# Fitting a minibinder to a helical face of a chromosome segregation ATPase

A helical surface poses an awkward chemical problem: it offers exposed aliphatic side chains to cover, but mixes them with charges that are costly to bury unpaired. Here a 64-residue minibinder faces such a surface, rich in leucine, valine and glutamate, on a Burkholderiales protein annotated as a chromosome segregation ATPase, possibly just one domain of it.

Target sequence: MPQAQNASNSTALEHALDKNEAIQEAVGQSAAELCVVNAVLTQEVPAHLQTGEVALAIERTEELENRIQNSADELAQVNLALKEEIILRADLERQLASAQAALEQTPGHLKAKDRPGQGAAAR

Starting binder: MPPPLFSASELERILRVFLEVRPSMSPPSAKRFDVALELLARRFDKLDGSGSARRIFRRILRRQ

Co-folded model of the target and the binder:
Amino acid sequence: MPQAQNASNSTALEHALDKNEAIQEAVGQSAAELCVVNAVLTQEVPAHLQTGEVALAIERTEELENRIQNSADELAQVNLALKEEIILRADLERQLASAQAALEQTPGHLKAKDRPGQGAAAR
Amino acid sequence: MPPPLFSASELERILRVFLEVRPSMSPPSAKRFDVALELLARRFDKLDGSGSARRIFRRILRRQ
Repeated sequence: MPQAQNASNSTALEHALDKNEAIQEAVGQSAAELCVVNAVLTQEVPAHLQTGEVALAIERTEELENRIQNSADELAQVNLALKEEIILRADLERQLASAQAALEQTPGHLKAKDRPGQGAAAR
Repeated sequence: MPPPLFSASELERILRVFLEVRPSMSPPSAKRFDVALELLARRFDKLDGSGSARRIFRRILRRQ
């Protein structure tokens, strides 16, 4: 049952995308909050005090933001690829169904010879 | 399990360093700074689950 299996696989991909989009939103919210934190830290601490332990502390919070932002960016790329795969799979399923229908109607499987303008079209 | 970004003691040290700078700020700057530090502490507690970073932050703020 290729179409039943394909529909099940498409639903599994859609569920994976839904889950990853929720994770992407949560990770993106964390990155946005840390961006605000880092902006406040650099803007409100007087620049001449941004030395020694204060500068190190600012650097460490920037490192946290960068790591979370990189994770958000990677999730966005994964989700973009999942969306493209879902579209491609849906197109291939349509093409397969058209080719199977055409095979049932063509010479060699000569059922639909009476239809004008249709040959061994696969689509 | 992803590796932790900070240990509890490192986050506590970072919060203490930032809170020692607060007296150098105008009142509006200090208010925005406190909000940012609470968000930072909340991020740690979400990762750690203990609530200890927020308790440390509140304890240090009560010292005047």

All structures and effects come from computational prediction, and none is confirmed by experiment. Each design is compared with the baseline, the best binder so far. The first baseline is the starting binder, which has no reliably modelled position on the target.

## Design 1: Leu5 to Arg, Ser24 to Glu, Asp34 to Ala

Against the baseline, these three mutations are predicted to be at a disadvantage. They alter the binder's opening loop, first helix and second helix, respectively. Neither binder docks convincingly, so contacts cannot explain the loss, and the baseline stands.

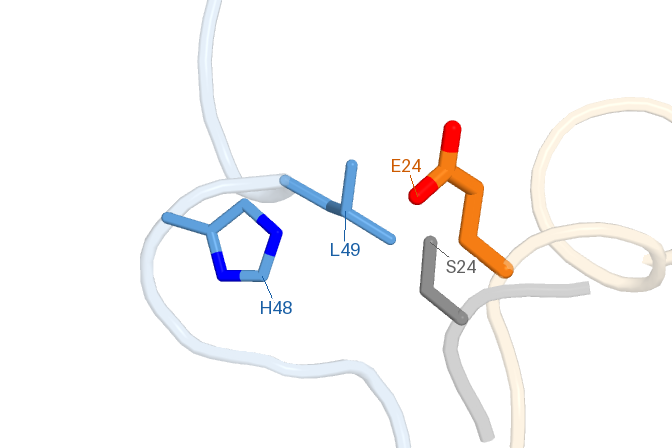
Binder Ser24 to Glu near target His48 and Leu49, with the old side chain gray, the new one orange and target residues blue. These views use one predicted model apiece and draw its polar contacts as dashes; the discussion ignores those that don't recur across predictions.

## Design 2: Pro2 to Leu

With Pro2 changed to Leu, the binder is expected to grip about as tightly as the baseline. Leucine adds flexibility and nonpolar surface to the opening loop but finds no consistent partner on the target. Pro2 stays.

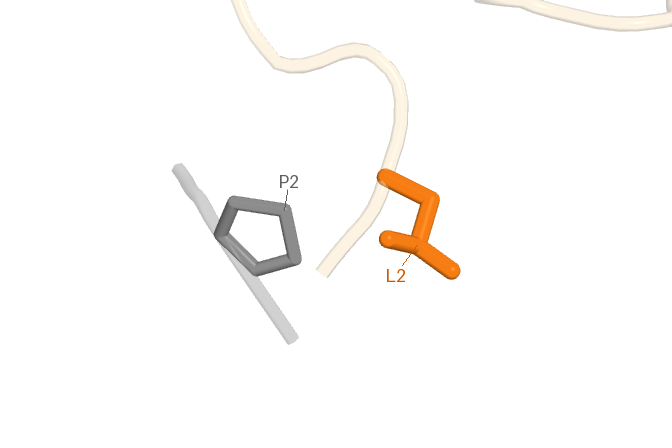
Pro2 to Leu, with the old binder overlaid on the new pose and no target residue close enough to draw.

## Design 3: Leu19 to Phe

The predicted effect of Leu19 to Phe is that binding gets neither stronger nor weaker. Docking remains uncertain with either side chain in the first helix, and the mutation is dropped.

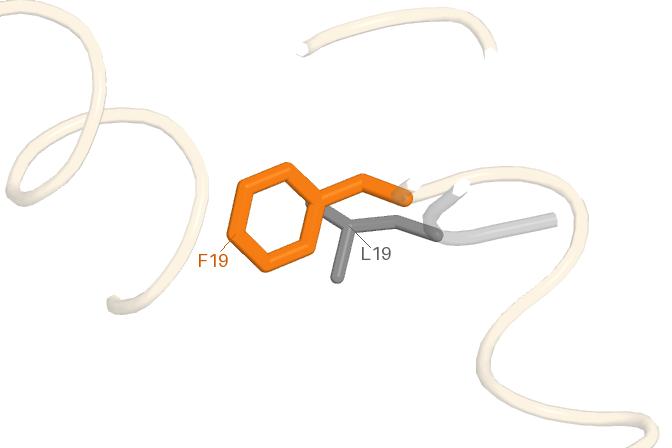
Leu19 to Phe, with no target residue close enough to draw.

## Design 4: Pro3 to Ala

Changing Pro3 to Ala should make no real difference to predicted binding. The small loop alanine forms no lasting contact with the target, and the baseline keeps its proline.

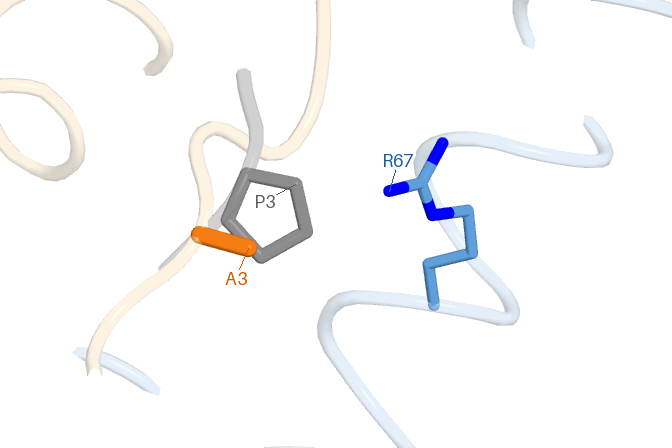
Binder Pro3 to Ala, shown with target Arg67.

## Design 5: Val21 to Ile

Modelled binding under Val21 to Ile is improved. The binder now has a defined pose, with Ile21 of the first helix resting against target Val45 and Val54. The extra carbon plausibly fills out a hydrophobic contact that anchors the helix. This becomes the baseline.

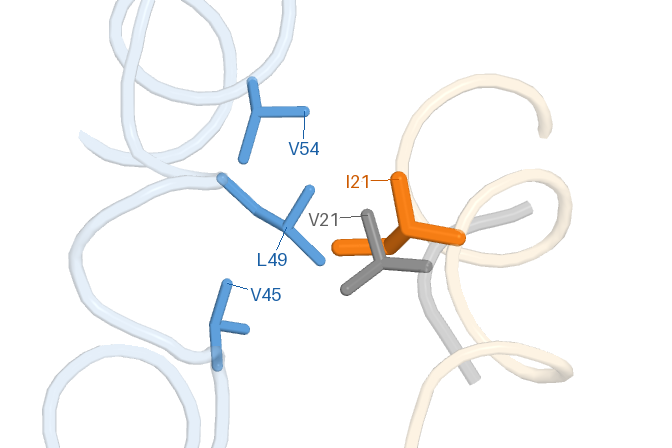
Binder Val21 to Ile beside target Val45, Leu49 and Val54.

## Design 6: Leu5 to Asn, Ser29 to Asp, Arg32 to Asn

Between these three mutations and the baseline, the prediction favors the baseline by a wide margin. In the baseline, loop residue Leu5 lies against target Leu64 and Arg67. From the second helix, Ser29 hydrogen-bonds to target Glu44 and Arg32 forms a salt bridge with it.

The variant has no dependable pose. Removing a positive partner of Glu44 while adding a negative neighbor is a plausible cause, but the lost leucine could also matter. All three are discarded.

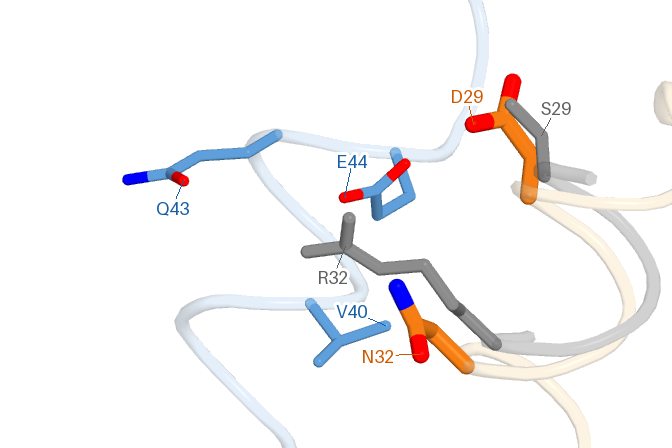
Binder Arg32 to Asn and Ser29 to Asp near target Val40, Gln43 and Glu44.

## Design 7: Arg13 to Asp

Once Arg13 becomes Asp, the binder is predicted to hold the target far more loosely. Arg13, in the first helix, makes a salt bridge with target Glu53, whereas the variant no longer docks reliably. The charge reversal probably turns attraction into repulsion. Arg13 stays.

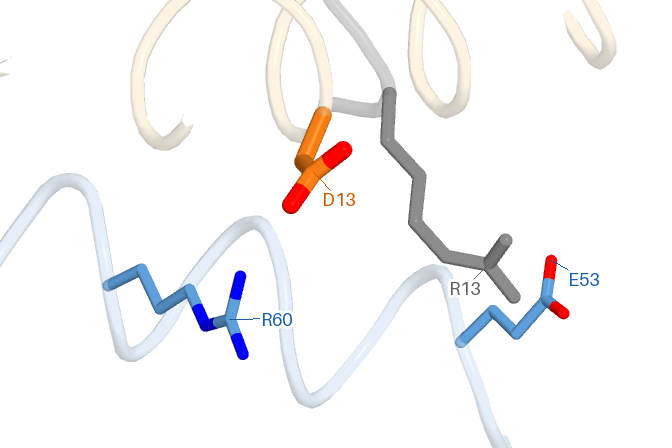
Binder Arg13 to Asp near target Glu53 and Arg60.

## Design 8: Arg43 to Val

The predicted effect of Arg43 to Val is stronger binding. This second-helix arginine hydrogen-bonds to target Ser30, pairs with Glu33 and touches Leu34. Valine gives up the polar bonds and sits against Glu33 and Leu34.

Binder Lys46 takes over the Glu33 salt bridge. Binder Leu39 and Leu47 reach target Val36 and Ile68, respectively, although Leu40 leaves target Thr61. A compact side chain may let the helix seat better while a neighbor satisfies the charge. Val43 joins the baseline.

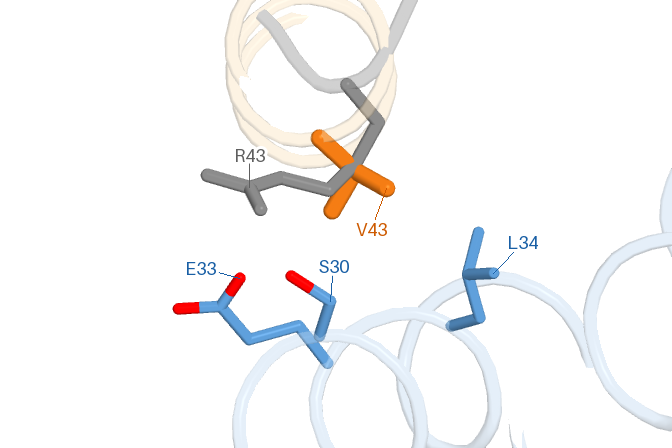
Binder Arg43 to Val beside target Ser30, Glu33 and Leu34.

## Design 9: Ser24 to Glu

Adding Ser24 to Glu by itself should leave predicted binding about the same. Serine, in the first helix, only grazes target Leu49. The longer glutamate leans on it, but binder Leu47 loses target Ile68. The two changes may offset each other, and Ser24 remains.

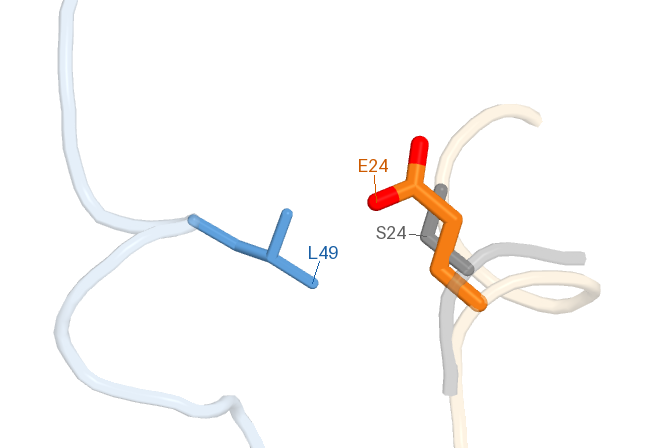
Binder Ser24 to Glu beside target Leu49.

## Design 10: Met25 to Gln

Computed binding under Met25 to Gln is impaired. Methionine, in the loop after the first helix, lies against target Glu44, while glutamine hydrogen-bonds to that residue's backbone. The bond apparently does not repay the lost nonpolar contact and the cost of taking an amide out of water. Met25 stays.

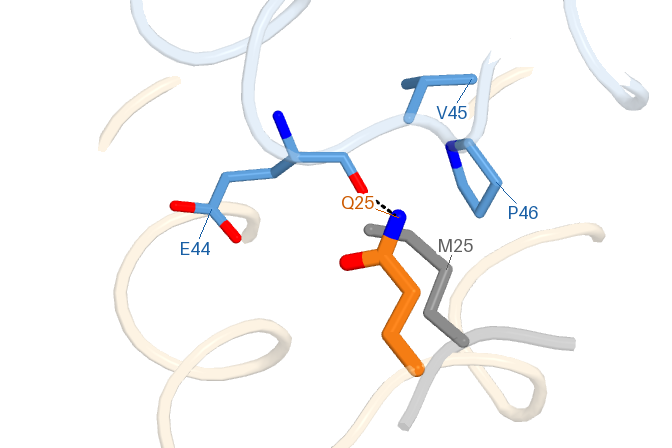
Binder Met25 to Gln near target Glu44, Val45 and Pro46.

## Design 11: Phe6 to Leu

Phe6 to Leu versus the baseline is a predicted tie. The loop phenylalanine covers target Arg60 and Leu64, while leucine keeps only Arg60. Binder Phe44 and Leu47 also lose Leu64, but Leu40 regains target Thr61. The interface seems to tolerate the smaller hydrophobe, though the baseline keeps Phe6.

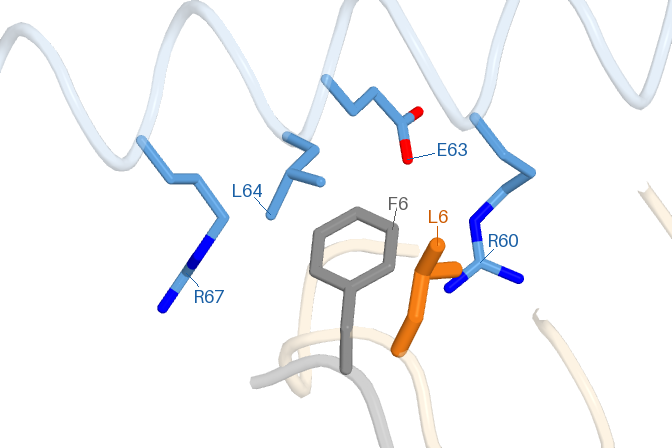
Binder Phe6 to Leu near target Arg60, Glu63, Leu64 and Arg67.

## Design 12: Ile14 to Lys

With Ile14 changed to Lys, the binder's expected grip is much looser. Ile14, in the first helix, only brushes target Ala57, Arg60 and Thr61. Lysine contacts Ala57, but binder Phe6 comes away from Arg60 and Val17 from Ala57. A positive charge in this partly buried spot near Arg60 probably disturbs the surrounding fit. Ile14 is retained.

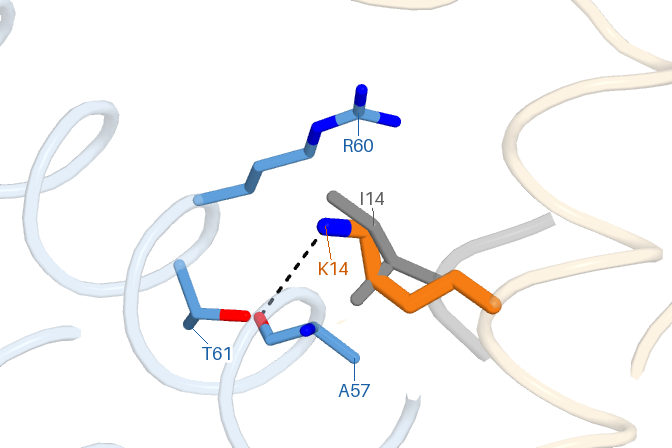
Binder Ile14 to Lys beside target Ala57, Arg60 and Thr61.

## Design 13: Phe33 to Val

The expected result of Phe33 to Val is tighter binding. The second-helix phenylalanine presses against target Leu41 and Val45, whereas valine just skims Val40, Leu41, Glu44 and Val45.

Binder Phe18 and Met25 now reach Val45, and Ser24 settles against target Leu49. Meanwhile Met25, Leu39 and Phe44 release target Glu44, Val36 and Leu64, respectively. The ring may have been keeping its neighbors off the hydrophobic patch. Val33 is carried forward.

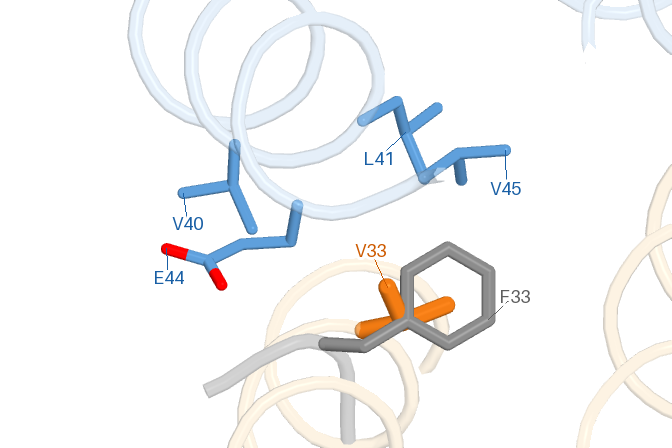
Binder Phe33 to Val near target Val40, Leu41, Glu44 and Val45.

## Design 14: Pro3 to Ile, Phe18 to Leu, Lys46 to Arg

Adding these three mutations should make modelled binding tighter. Position 3 trades a glancing contact with target Arg67 for equally light ones with Val27 and Ile68. In the first helix, Leu18 keeps target Leu41 and Ala57 but gives up the phenylalanine's reach to Val45 and Ile58. In the second, Arg46 preserves the salt bridge to target Glu33 and adds a hydrogen bond to Ser30.

Binder Pro4, Leu40 and Leu47 also gain target Arg67, Thr61 and Ser30, respectively. No single mutation can be credited, and all three enter the baseline.

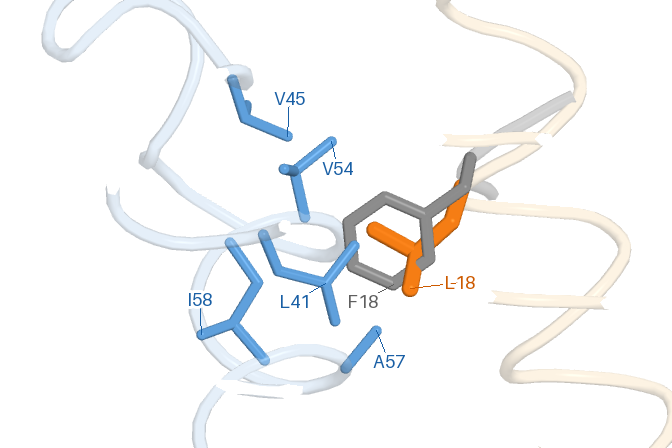
Binder Phe18 to Leu among target Leu41, Val45, Val54, Ala57 and Ile58.

## Design 15: Pro2 to Leu, Pro4 to Val, Glu20 to Ser

Predicted binding under these three mutations is preserved. Positions 2 and 20 have no consistent target partner before or after. Pro4 rests against target Arg67 and hydrogen-bonds to it through the backbone, while Val4 only grazes it. Binder Ile3 gains firmer contact with target Val27 and Ser71, perhaps compensating. The baseline is unchanged.

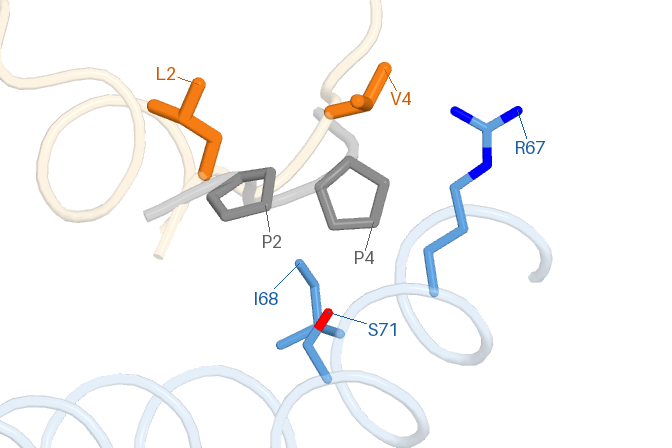
Binder Pro4 to Val and Pro2 to Leu, shown with target Arg67, Ile68 and Ser71.

## Design 16: Phe57 to Trp

Between Phe57 to Trp and the baseline, the computed result is a draw. Neither ring in the binder's third helix steadily engages the target, which probably explains the indifference. Phe57 stays.

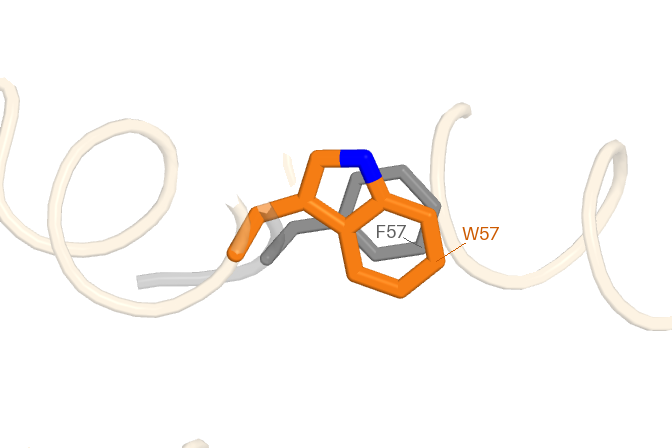
Phe57 to Trp, with no target residue close enough to draw.

## Design 17: Met1 to Ala, Ile3 to Val, Leu39 to Lys

Once these three mutations are made, the binder is predicted to grip far more weakly. In the baseline, Met1 touches target Leu75, Ile3 brushes Val27 and Ile68, and second-helix Leu39 lies against Glu33 and Val37. The variant loses its defined pose. A charge beside target Val37 could be costly, as could trimming the loop's hydrophobes, and these effects cannot be separated. None is kept.

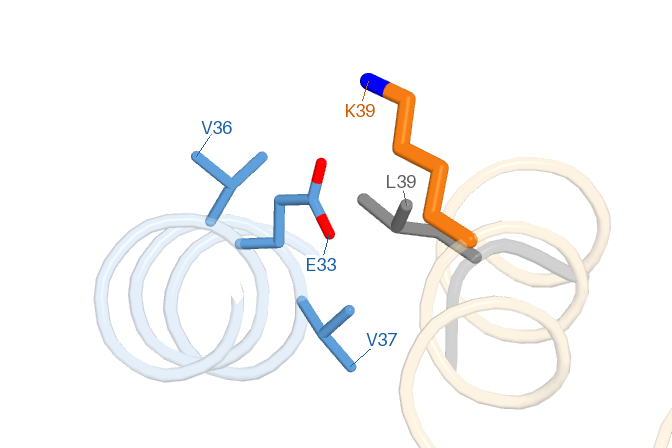
Binder Leu39 to Lys near target Glu33, Val36 and Val37, with the variant overlaid on the earlier design's pose.

## The best design

Design 14 is the best overall, with a confidently modelled interface and far better predicted binding than the start. It carries Pro3 to Ile, Phe18 to Leu, Val21 to Ile, Phe33 to Val, Arg43 to Val and Lys46 to Arg.

Final binder: MPIPLFSASELERILRVLLEIRPSMSPPSAKRVDVALELLARVFDRLDGSGSARRIFRRILRRQ

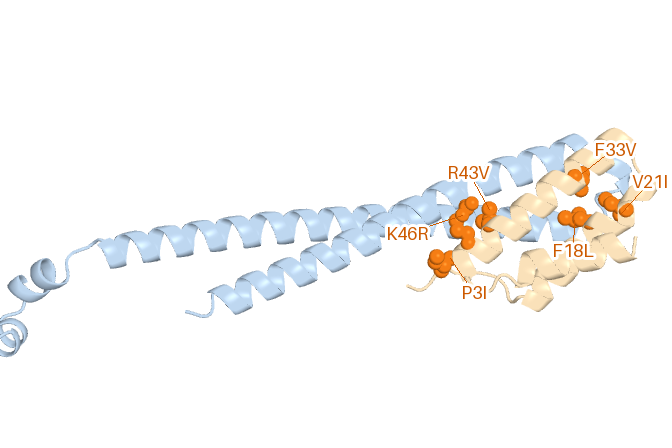
The whole final complex, with the target pale blue, the binder pale orange and side chains that differ from the start as orange spheres.

## What this target wants

The predictions favor a continuous aliphatic face. Binder Ile21 and Met25 cover the region around target Val45, while Ile14, Val17 and Leu18 gather around target Ala57. Along the second helix, Ala36, Leu39 and Leu40 meet target Val37. Compact valines do better than the original bulky or long residues at binder positions 33 and 43. In the opening loop, Met1, Pro4 and Phe6 extend the interface, and position 6 also accepts leucine.

Complementary polar groups flank this face: binder Ser29 and Arg32 meet target Glu44, Arg46 meets Glu33 and Ser30, and Glu10 meets Arg60.

The predictions disfavor lysine at binder position 14, glutamine at 25 and aspartate at 13, even though Arg13's salt bridge is not among the final contacts. Evidence against disturbing Ser29, Arg32 or Leu39 comes only from combined mutations. The substitutions tried at positions 2, 20 and 57, which lack steady target contact, bring no predicted gain.